# Shaping a minibinder to a sensor histidine kinase

How can a small protein cover a surface that is both greasy and charged? The target, a sensor histidine kinase from an uncultured Clostridium species, offers helices and loops where phenylalanine and leucine lie beside glutamate and arginine. Covering nonpolar groups is generally favorable, while burying a charge without a partner is costly.

Target sequence: ERVNLKLTEDIERERNIEKERREFIELLQLTEKENSMVKCKKEYVNLTNLINEIAYELKYFIEEKSINIQIDLEKDIIVEGDSNLIKKAFTNIIKNAITHTPRGEHIIIKGELHKITVENTGVIIEKNQLAKVFDAFYRVDKSRNRKTGGTGLGLYIVKTIFDKHGNIKYKMNSKENSVEFVVEF

Starting binder, 71 residues: NEDEDDKEELRKLIELFKAVARKFRRKGNRKAERQAKRLVKFGEDSLANGDDPEESLDRFIKGARKLIKSL

In silico complex, binder last:
């Protein structure tokens, strides 16, 4: 039974790595200057429903690390954006939090008005590194656990999606014993 | 050890940028395809020559970021 769970964990981790690499390659079109075919198809998106859906889809990874997740979202937070791209961005934001949150620590997602925050505890990022986390292939430290699928692409994908929308502000904040991803529509 | 970790990461990036080169070939972006292929060759040569893995990885990443910015 434990052997079957471990094999399932490895398969799911490999699938997420391959999915992230494929997303990166597909999103290179968003930055390609010679190809103007890439445009955001903006529509009204219910972020409250979307974020809850993402958390449910990632339930296995959250439970695998015994992460305590708290979701406190205002009812029906509606924003304008490309629903597929927004889902990819928040999926990568939440996956990044899961990857870097130590076992037994917390992920706290809050949302009201047009602001979403995703905070994960037990993590410290130096202030001089906060802007660099969005660089493709960013590495926080050399001892990073490679088996958990840290490719350094997830936040670059988020940056690419949000920058292409043009009306979305985002940043990473460092707190005393946590980091906080902030998104404002 | 640190050297083997850096070599393995470089190998993974080489495979990723082989896929990037194939994508741009399919799209007809010959300039980006050539840039990706040159980066792949740099990485493969670095491994074959036994160059310092940490320096090789850093230079690969720098070149990859430059390619991405040029798109």
């Amino acid at each position: 039974e434990r052997v079957n769970l471990k094999l399932t964990e490895d398969i799911e981790r490999e699938r997420n790595i391959e999915k992230e690499r494929r997303e990166f390659i597909e999103l290179l079109q968003l930055t390609e200057k010679e190809n103007s075919m890439v445009k955001c198809k903006k529509e009204y998106v219910n972020l409250t429903n979307l974020i809850n859906e993402i958390a449910y889809e990632l339930k296995y990874f959250i439970e695998e690390k015994s992460i305590n997740i708290q979701i406190d979202l205002e009812k029906d937070i509606i924003v304008e954006g490309d629903s597929n791209l927004i889902k990819k961005a928040f999926t990568n934001i939440i996956k990044n939090a899961i990857t870097h949150t130590p076992r037994g620590e917390h992920i706290i997602i809050k949302g009201e008005l047009h602001k979403i925050t995703v905070e994960n505890t037990g993590v410290i990022i130096e202030k001089n590194q906060l802007a660099k986390v969005f660089d493709a292939f960013y590495r926080v430290d050399k001892s990073r656990n490679r088996k958990t699928g840290g490719t350094g692409l997830g936040l670059y994908i988020v940056k690419t999606i949000f920058d292409k929308h043009g009306n979305i502000k985002y940043k990473m904040n460092s707190k005393e014993n946590s980091v906080e991803f902030v998104v404002e529509f | 050890n640190e050297d083997e970790d850096d070599k393995e990461e470089l190998r993974k990036l080489i495979e990723l940028f082989k896929a990037v080169a194939r994508k741009f070939r399919r799209k007809g972006n010959r300039k980006a395809e050539r840039q990706a292929k040159r980066l792949v060759k740099f990485g493969e040569d670095s491994l074959a020559n036994g160059d310092d893995p940490e320096e090789s990885l850093d230079r690969f990443i720098k070149g990859a970021r430059k390619l991405i910015k040029s798109l």

All structures and outcomes here come from computation, not from laboratory measurement. Each step makes one or two swaps in the parent, the best design so far, and only an improvement replaces it.

## 1. L57K and I61L

Do L57K and I61L improve, impair or maintain binding? They likely impair it severely. In the parent's third helix, Leu57 grazes target Arg139 and Ile61 rests on target Phe137. The variant has no reliable bound arrangement to inspect. Lysine might repel the arginine, but neither swap can be blamed alone.

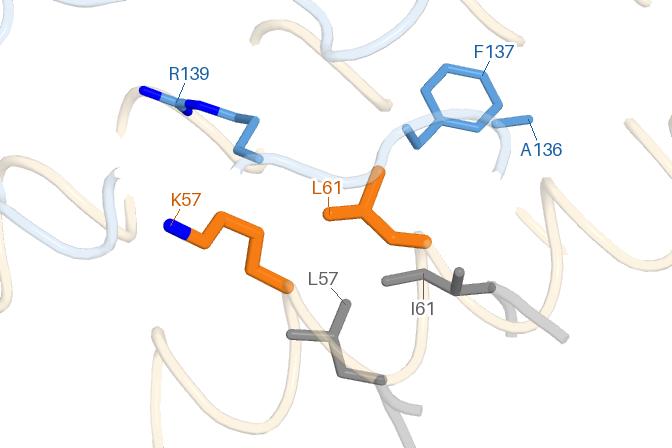
Swaps L57K and I61L near target Ala136, Phe137 and Arg139, with old side chains gray, new ones orange and target residues blue. Throughout, dashed lines are the polar contacts of just the one model drawn; the discussion ignores those that don't recur across predictions.

## 2. F24K

Does F24K make a stronger binder, a weaker one, or no change? No real change is predicted. In the binder's first helix, Phe24 leans on target Leu28. Lysine instead forms a salt bridge with target Glu32, while binder Ile68 picks up Leu28, so the gains may offset the loss.

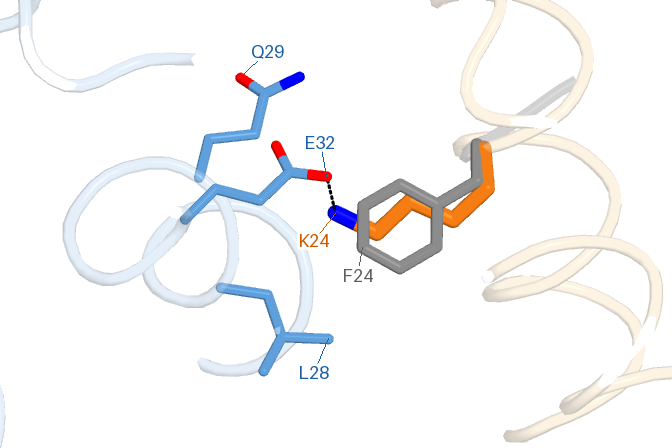
Swap F24K beside target Leu28, Gln29 and Glu32.

## 3. K23W and I61W

Up, down or flat: binding after K23W and I61W? Far down, by prediction. The parent's Lys23, in the first helix, lies against target Ile25, and its Ile61 against target Phe137. With both tryptophans, the model cannot place the binder with confidence. Either bulky ring could be crowding the interface.

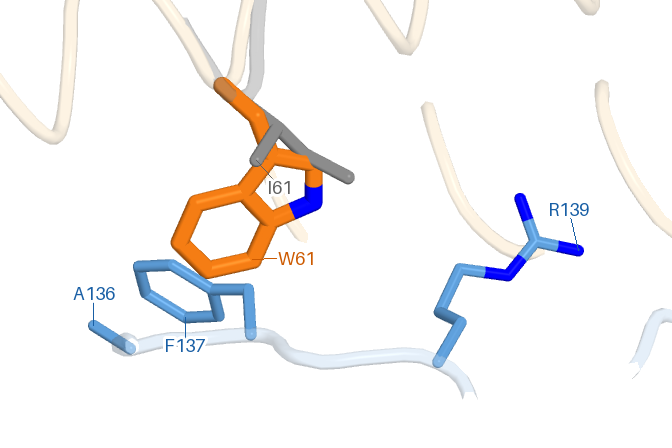
Swap I61W, laid onto the parent's pose, with target Ala136, Phe137 and Arg139.

## 4. R65Q

Is R65Q likely to improve, impair or maintain binding? It likely maintains it. Binder Arg65, in the third helix, hydrogen bonds to the backbone of target Ala136, and glutamine does the same. The positive charge seems dispensable.

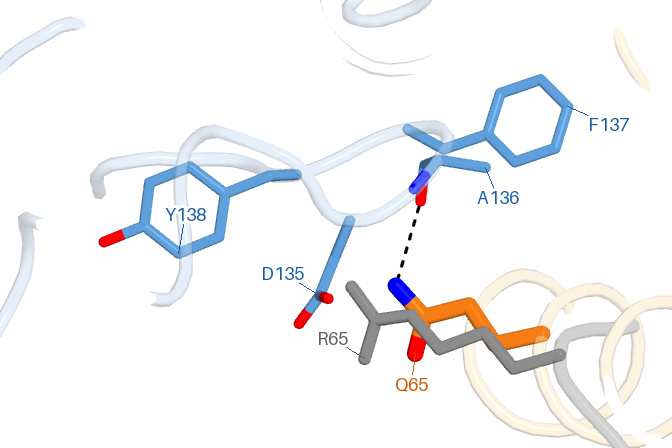
Swap R65Q beside target Asp135, Ala136, Phe137 and Tyr138.

## 5. E9Y

Where does E9Y belong: stronger, weaker or unchanged? It is predicted to be stronger. Binder Glu9, early in the first helix, forms a salt bridge with target Arg139. Tyrosine instead lies against target Arg139 and Thr151 and hydrogen bonds to the Thr151 backbone. Binder Phe24 also reaches target Glu32. A ring covering these loop residues may be worth more than the ion pair. E9Y joins the parent.

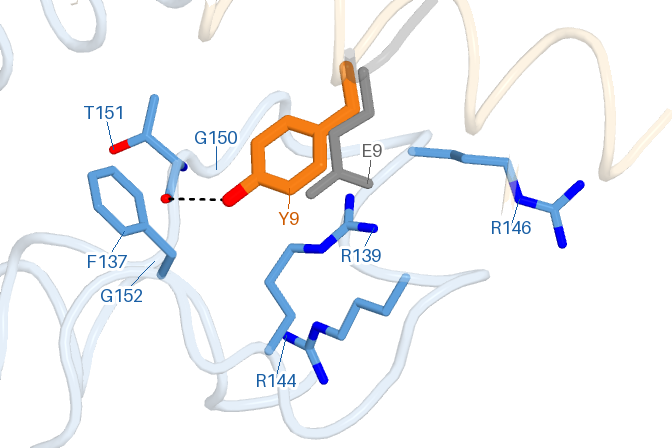
Swap E9Y among target loop residues including Phe137, Arg139 and Thr151.

## 6. K27Q and I61L

Do K27Q and I61L send binding up, down or nowhere? Down, in the model. Binder Lys27, late in the first helix, only brushes target Gln29 and Glu32, whereas glutamine hydrogen bonds to Glu32. Binder Leu61 keeps isoleucine's contact with target Phe137, and Ile68 joins it there, but binder Phe24 loses Glu32. Both variants containing I61L fare badly, which casts suspicion on leucine's different branching without isolating it.

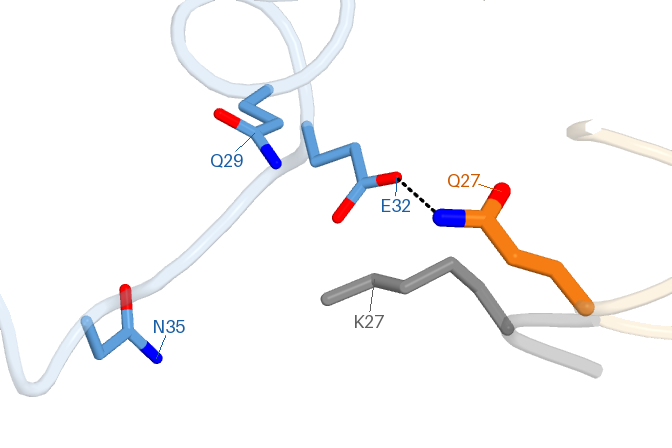
Swap K27Q near target Gln29, Glu32 and Asn35.

## 7. K27Y

Should K27Y improve, impair or maintain binding? It likely maintains it. Where binder Lys27 hardly meets the target, tyrosine settles on target Gln29, while binder Phe24 slips off target Glu32. A new contact at this peripheral position seems to bring no net benefit.

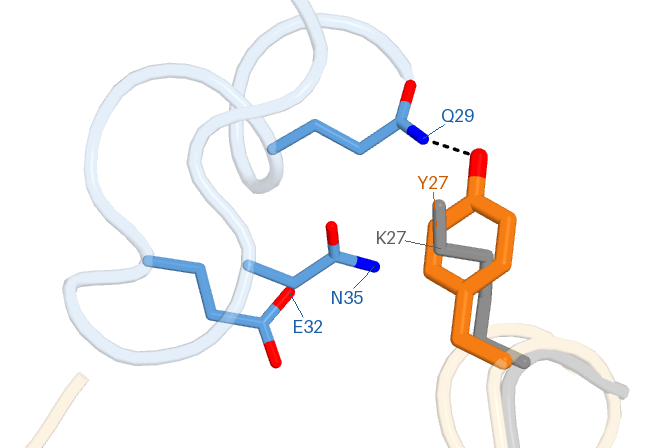
Swap K27Y near target Gln29, Glu32 and Asn35.

## 8. A64G

Stronger, weaker or no change: which describes A64G? The prediction is little change. Binder Ala64, in the third helix, sets its methyl group against target Phe137. Glycine nearly loses that contact, but binder Ile68 now meets the ring and may compensate.

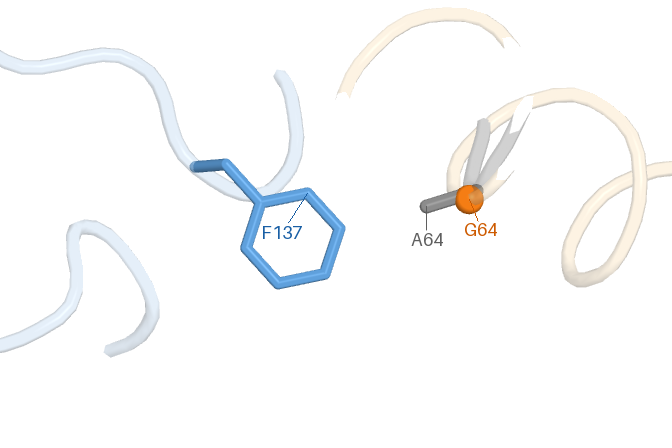
Swap A64G beside target Phe137.

## 9. D5E and V20A

Up, down or flat after D5E and V20A? Predicted binding goes up. In the binder's first helix, Asp5 touches target Arg146, while Glu5 only skims target Ser143 and Asn145. Binder Val20 presses on target Leu28, while Ala20 sits lightly by target Phe24, Ile25 and Leu28.

Elsewhere, binder Lys12 gains a salt bridge to target Glu20, and binder Tyr9 a hydrogen bond to the backbone of target Phe137. Binder Leu16 leaves target Ile25 and Phe137, and binder Phe24 leaves target Glu32. The smaller alanine may let the helix settle differently, though the swaps are not separated here. Both enter the parent.

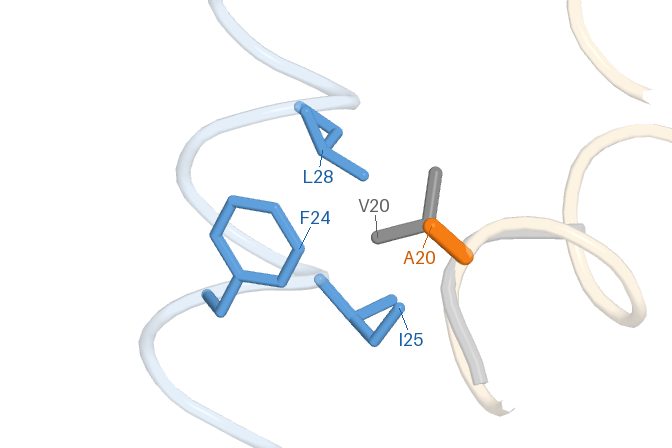
Swap V20A facing target Phe24, Ile25 and Leu28.

## 10. K23Y

Does K23Y improve, impair or maintain binding? It likely improves it. By now binder Lys23 stretches across target Ile25, Leu28 and Gln29 and forms a salt bridge with Glu32. Tyrosine covers the same residues, also lies against Glu32, and hydrogen bonds to it. Binder Leu16 additionally meets target Glu20. A broad ring with a polar tip plausibly suits this greasy patch with its acidic edge. K23Y is carried forward.

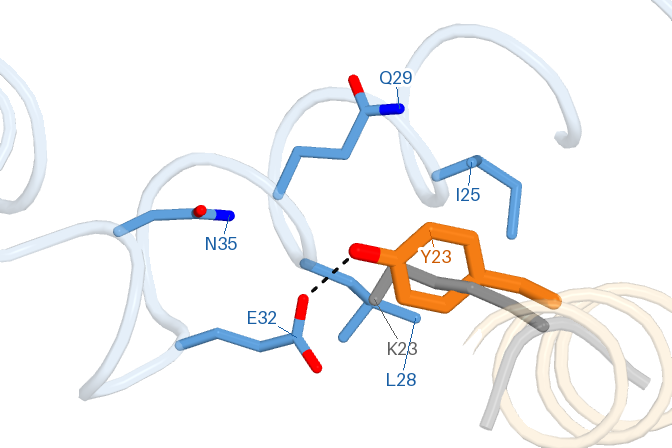
Swap K23Y with target Ile25, Leu28, Gln29, Glu32 and Asn35.

## 11. Y9Q

Is the Y9Q binder stronger, weaker or unchanged? Weaker, the model predicts. Binder Tyr9 covers target Arg139 and Thr151 and hydrogen bonds to the backbones of Phe137 and Thr151. Glutamine makes only glancing contact with these loops. Binder Leu57 and Asp58 engage Arg139, and binder Lys12 reaches Thr151, but they apparently cannot replace the tyrosine.

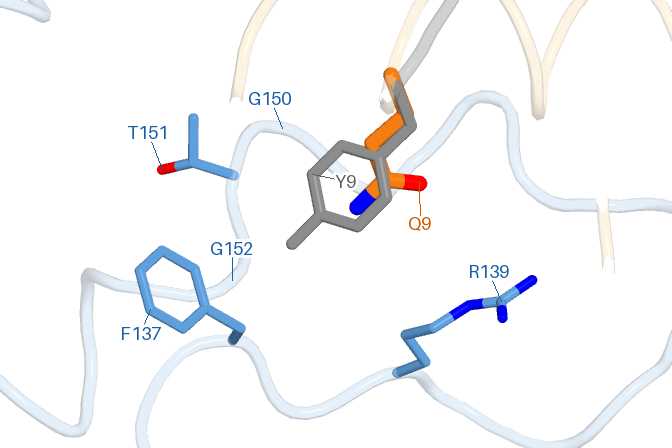
Swap Y9Q near target Phe137, Arg139 and Thr151.

## 12. A19D

Does binding go up, go down or stay flat with A19D? It is expected to stay flat. Binder Ala19, midway along the first helix, nestles against target Arg21 and Ile25. Aspartate trades this for a salt bridge with Arg21. Binder Ala20 gains target Phe24 as binder Leu16 loses target Glu20. The ion pair may only repay the lost packing and the water stripped from its charges.

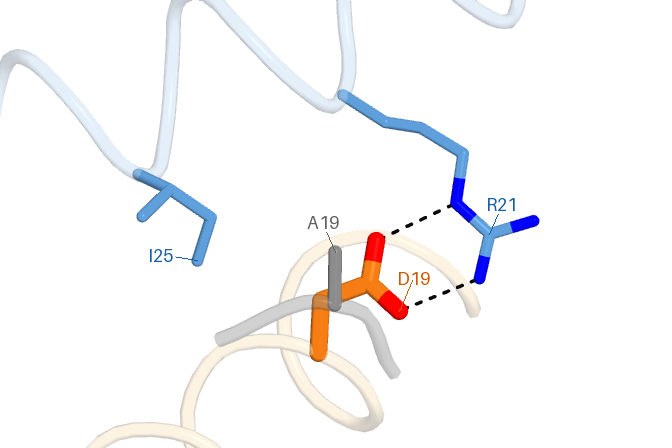
Swap A19D beside target Arg21 and Ile25.

## 13. F17W

Would F17W improve, impair or maintain binding? It likely impairs it greatly. Binder Phe17, in the first helix, touches target Phe24 and Phe137, and so does tryptophan. The contacts do not explain the drop, though the larger ring may fit poorly in this aromatic cluster.

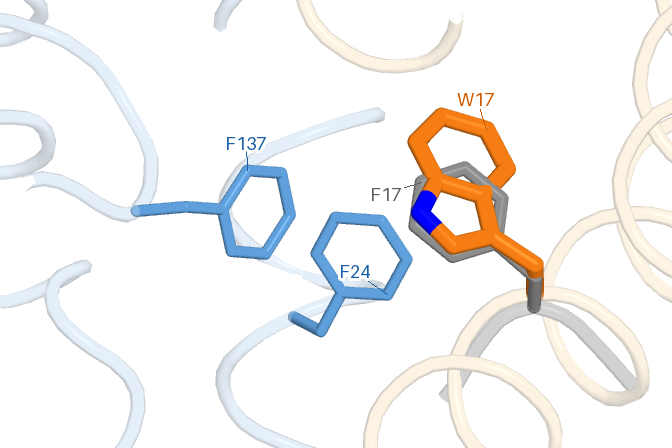
Swap F17W with target Phe24 and Phe137.

## 14. E5D and Y9F

Stronger, weaker or no change with E5D and Y9F? Predicted binding is about the same. Binder residue 5 only skirts the loop around target Arg146 with either acid. Binder Phe9 loses tyrosine's backbone hydrogen bonds but still covers target Arg139 and Thr151, and binder Arg65 gains contact with target Asp135. Unless the swaps offset each other, the ring matters more than its hydroxyl, and V20A is the likelier source of the gain in step 9.

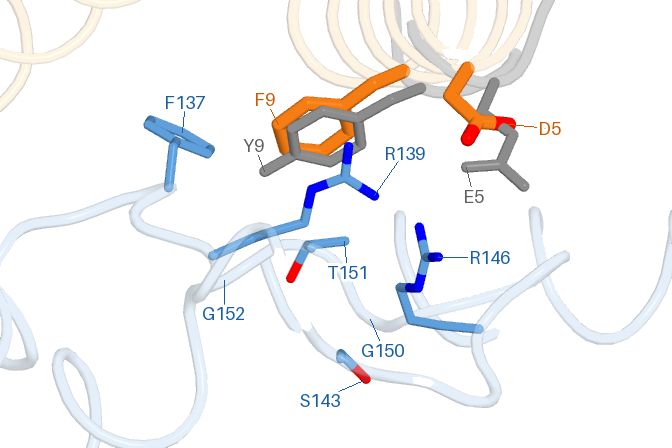
Swaps E5D and Y9F near target residues including Arg139, Arg146 and Thr151.

## 15. R65N

Up, down or flat with R65N? The prediction is down. Like binder Arg65, asparagine touches target Ala136 and hydrogen bonds to its backbone, so the contacts leave the loss unexplained. Since neutral glutamine is tolerated in step 4, asparagine's shorter reach or weaker helix preference is a likelier cause than the lost charge.

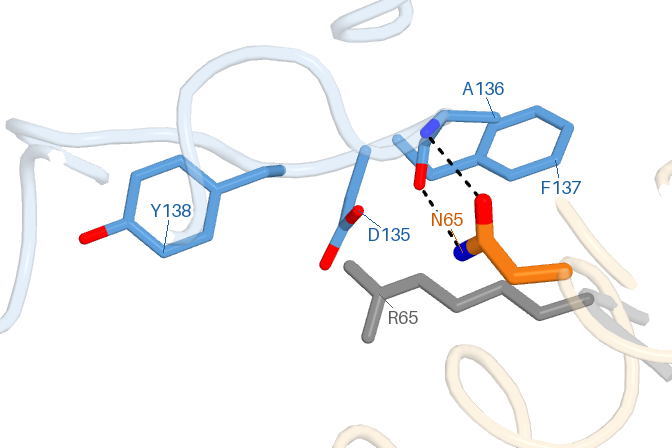
Swap R65N beside target Asp135, Ala136, Phe137 and Tyr138.

## 16. F17Y

Is F17Y likely to improve, impair or maintain binding? It likely impairs it sharply. Tyrosine keeps binder Phe17's contacts with target Phe24 and Phe137, so these reveal no cause. Tyrosine and tryptophan both add bulk and a polar group, which a snug nonpolar site may not accommodate.

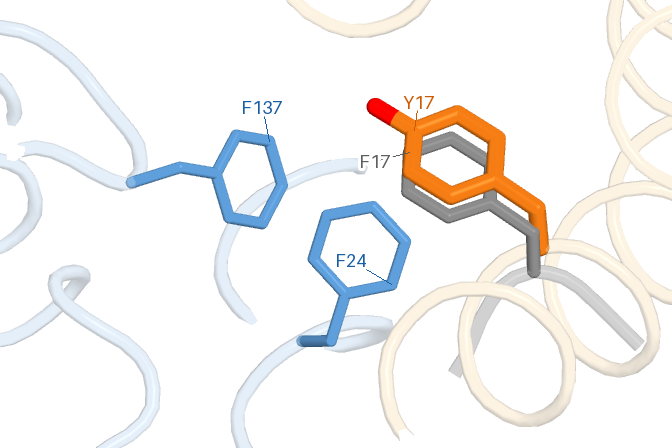
Swap F17Y with target Phe24 and Phe137.

## What the target wants

The best design comes from step 10 and carries D5E, E9Y, V20A and K23Y. It is predicted to bind far better than the start, with a confidently modelled interface.

Final sequence: NEDEEDKEYLRKLIELFKAAARYFRRKGNRKAERQAKRLVKFGEDSLANGDDPEESLDRFIKGARKLIKSL

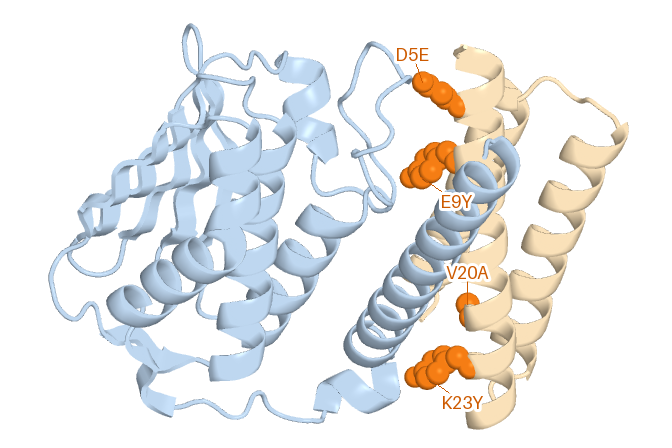
The final complex, with the target pale blue, the binder pale orange and side chains that differ from the start as orange spheres.

The predictions favor a nonpolar center, with binder Leu13, Phe17, Ile61, Ala64 and Ile68 surrounding target Phe137, and binder Leu16 and Phe17 meeting target Phe24. They favor an aromatic ring on either flank: at binder position 9 over target Arg139 and Thr151, and a tyrosine at 23 spanning target Ile25, Leu28, Gln29 and Glu32. A small residue at binder position 20 probably helps, and position 65 suits a long polar side chain that reaches the backbone of target Ala136.

Binder Asp6, Lys12 and Glu15 form salt bridges with target Arg144, Glu20 and Arg21, respectively, but the salt bridges introduced at binder positions 19 and 24 bring no predicted gain. On the binder, the predictions argue against tyrosine or tryptophan at 17, glutamine or glutamate at 9, and asparagine at 65. They also suggest keeping Ile61, although it is only ever changed alongside another residue.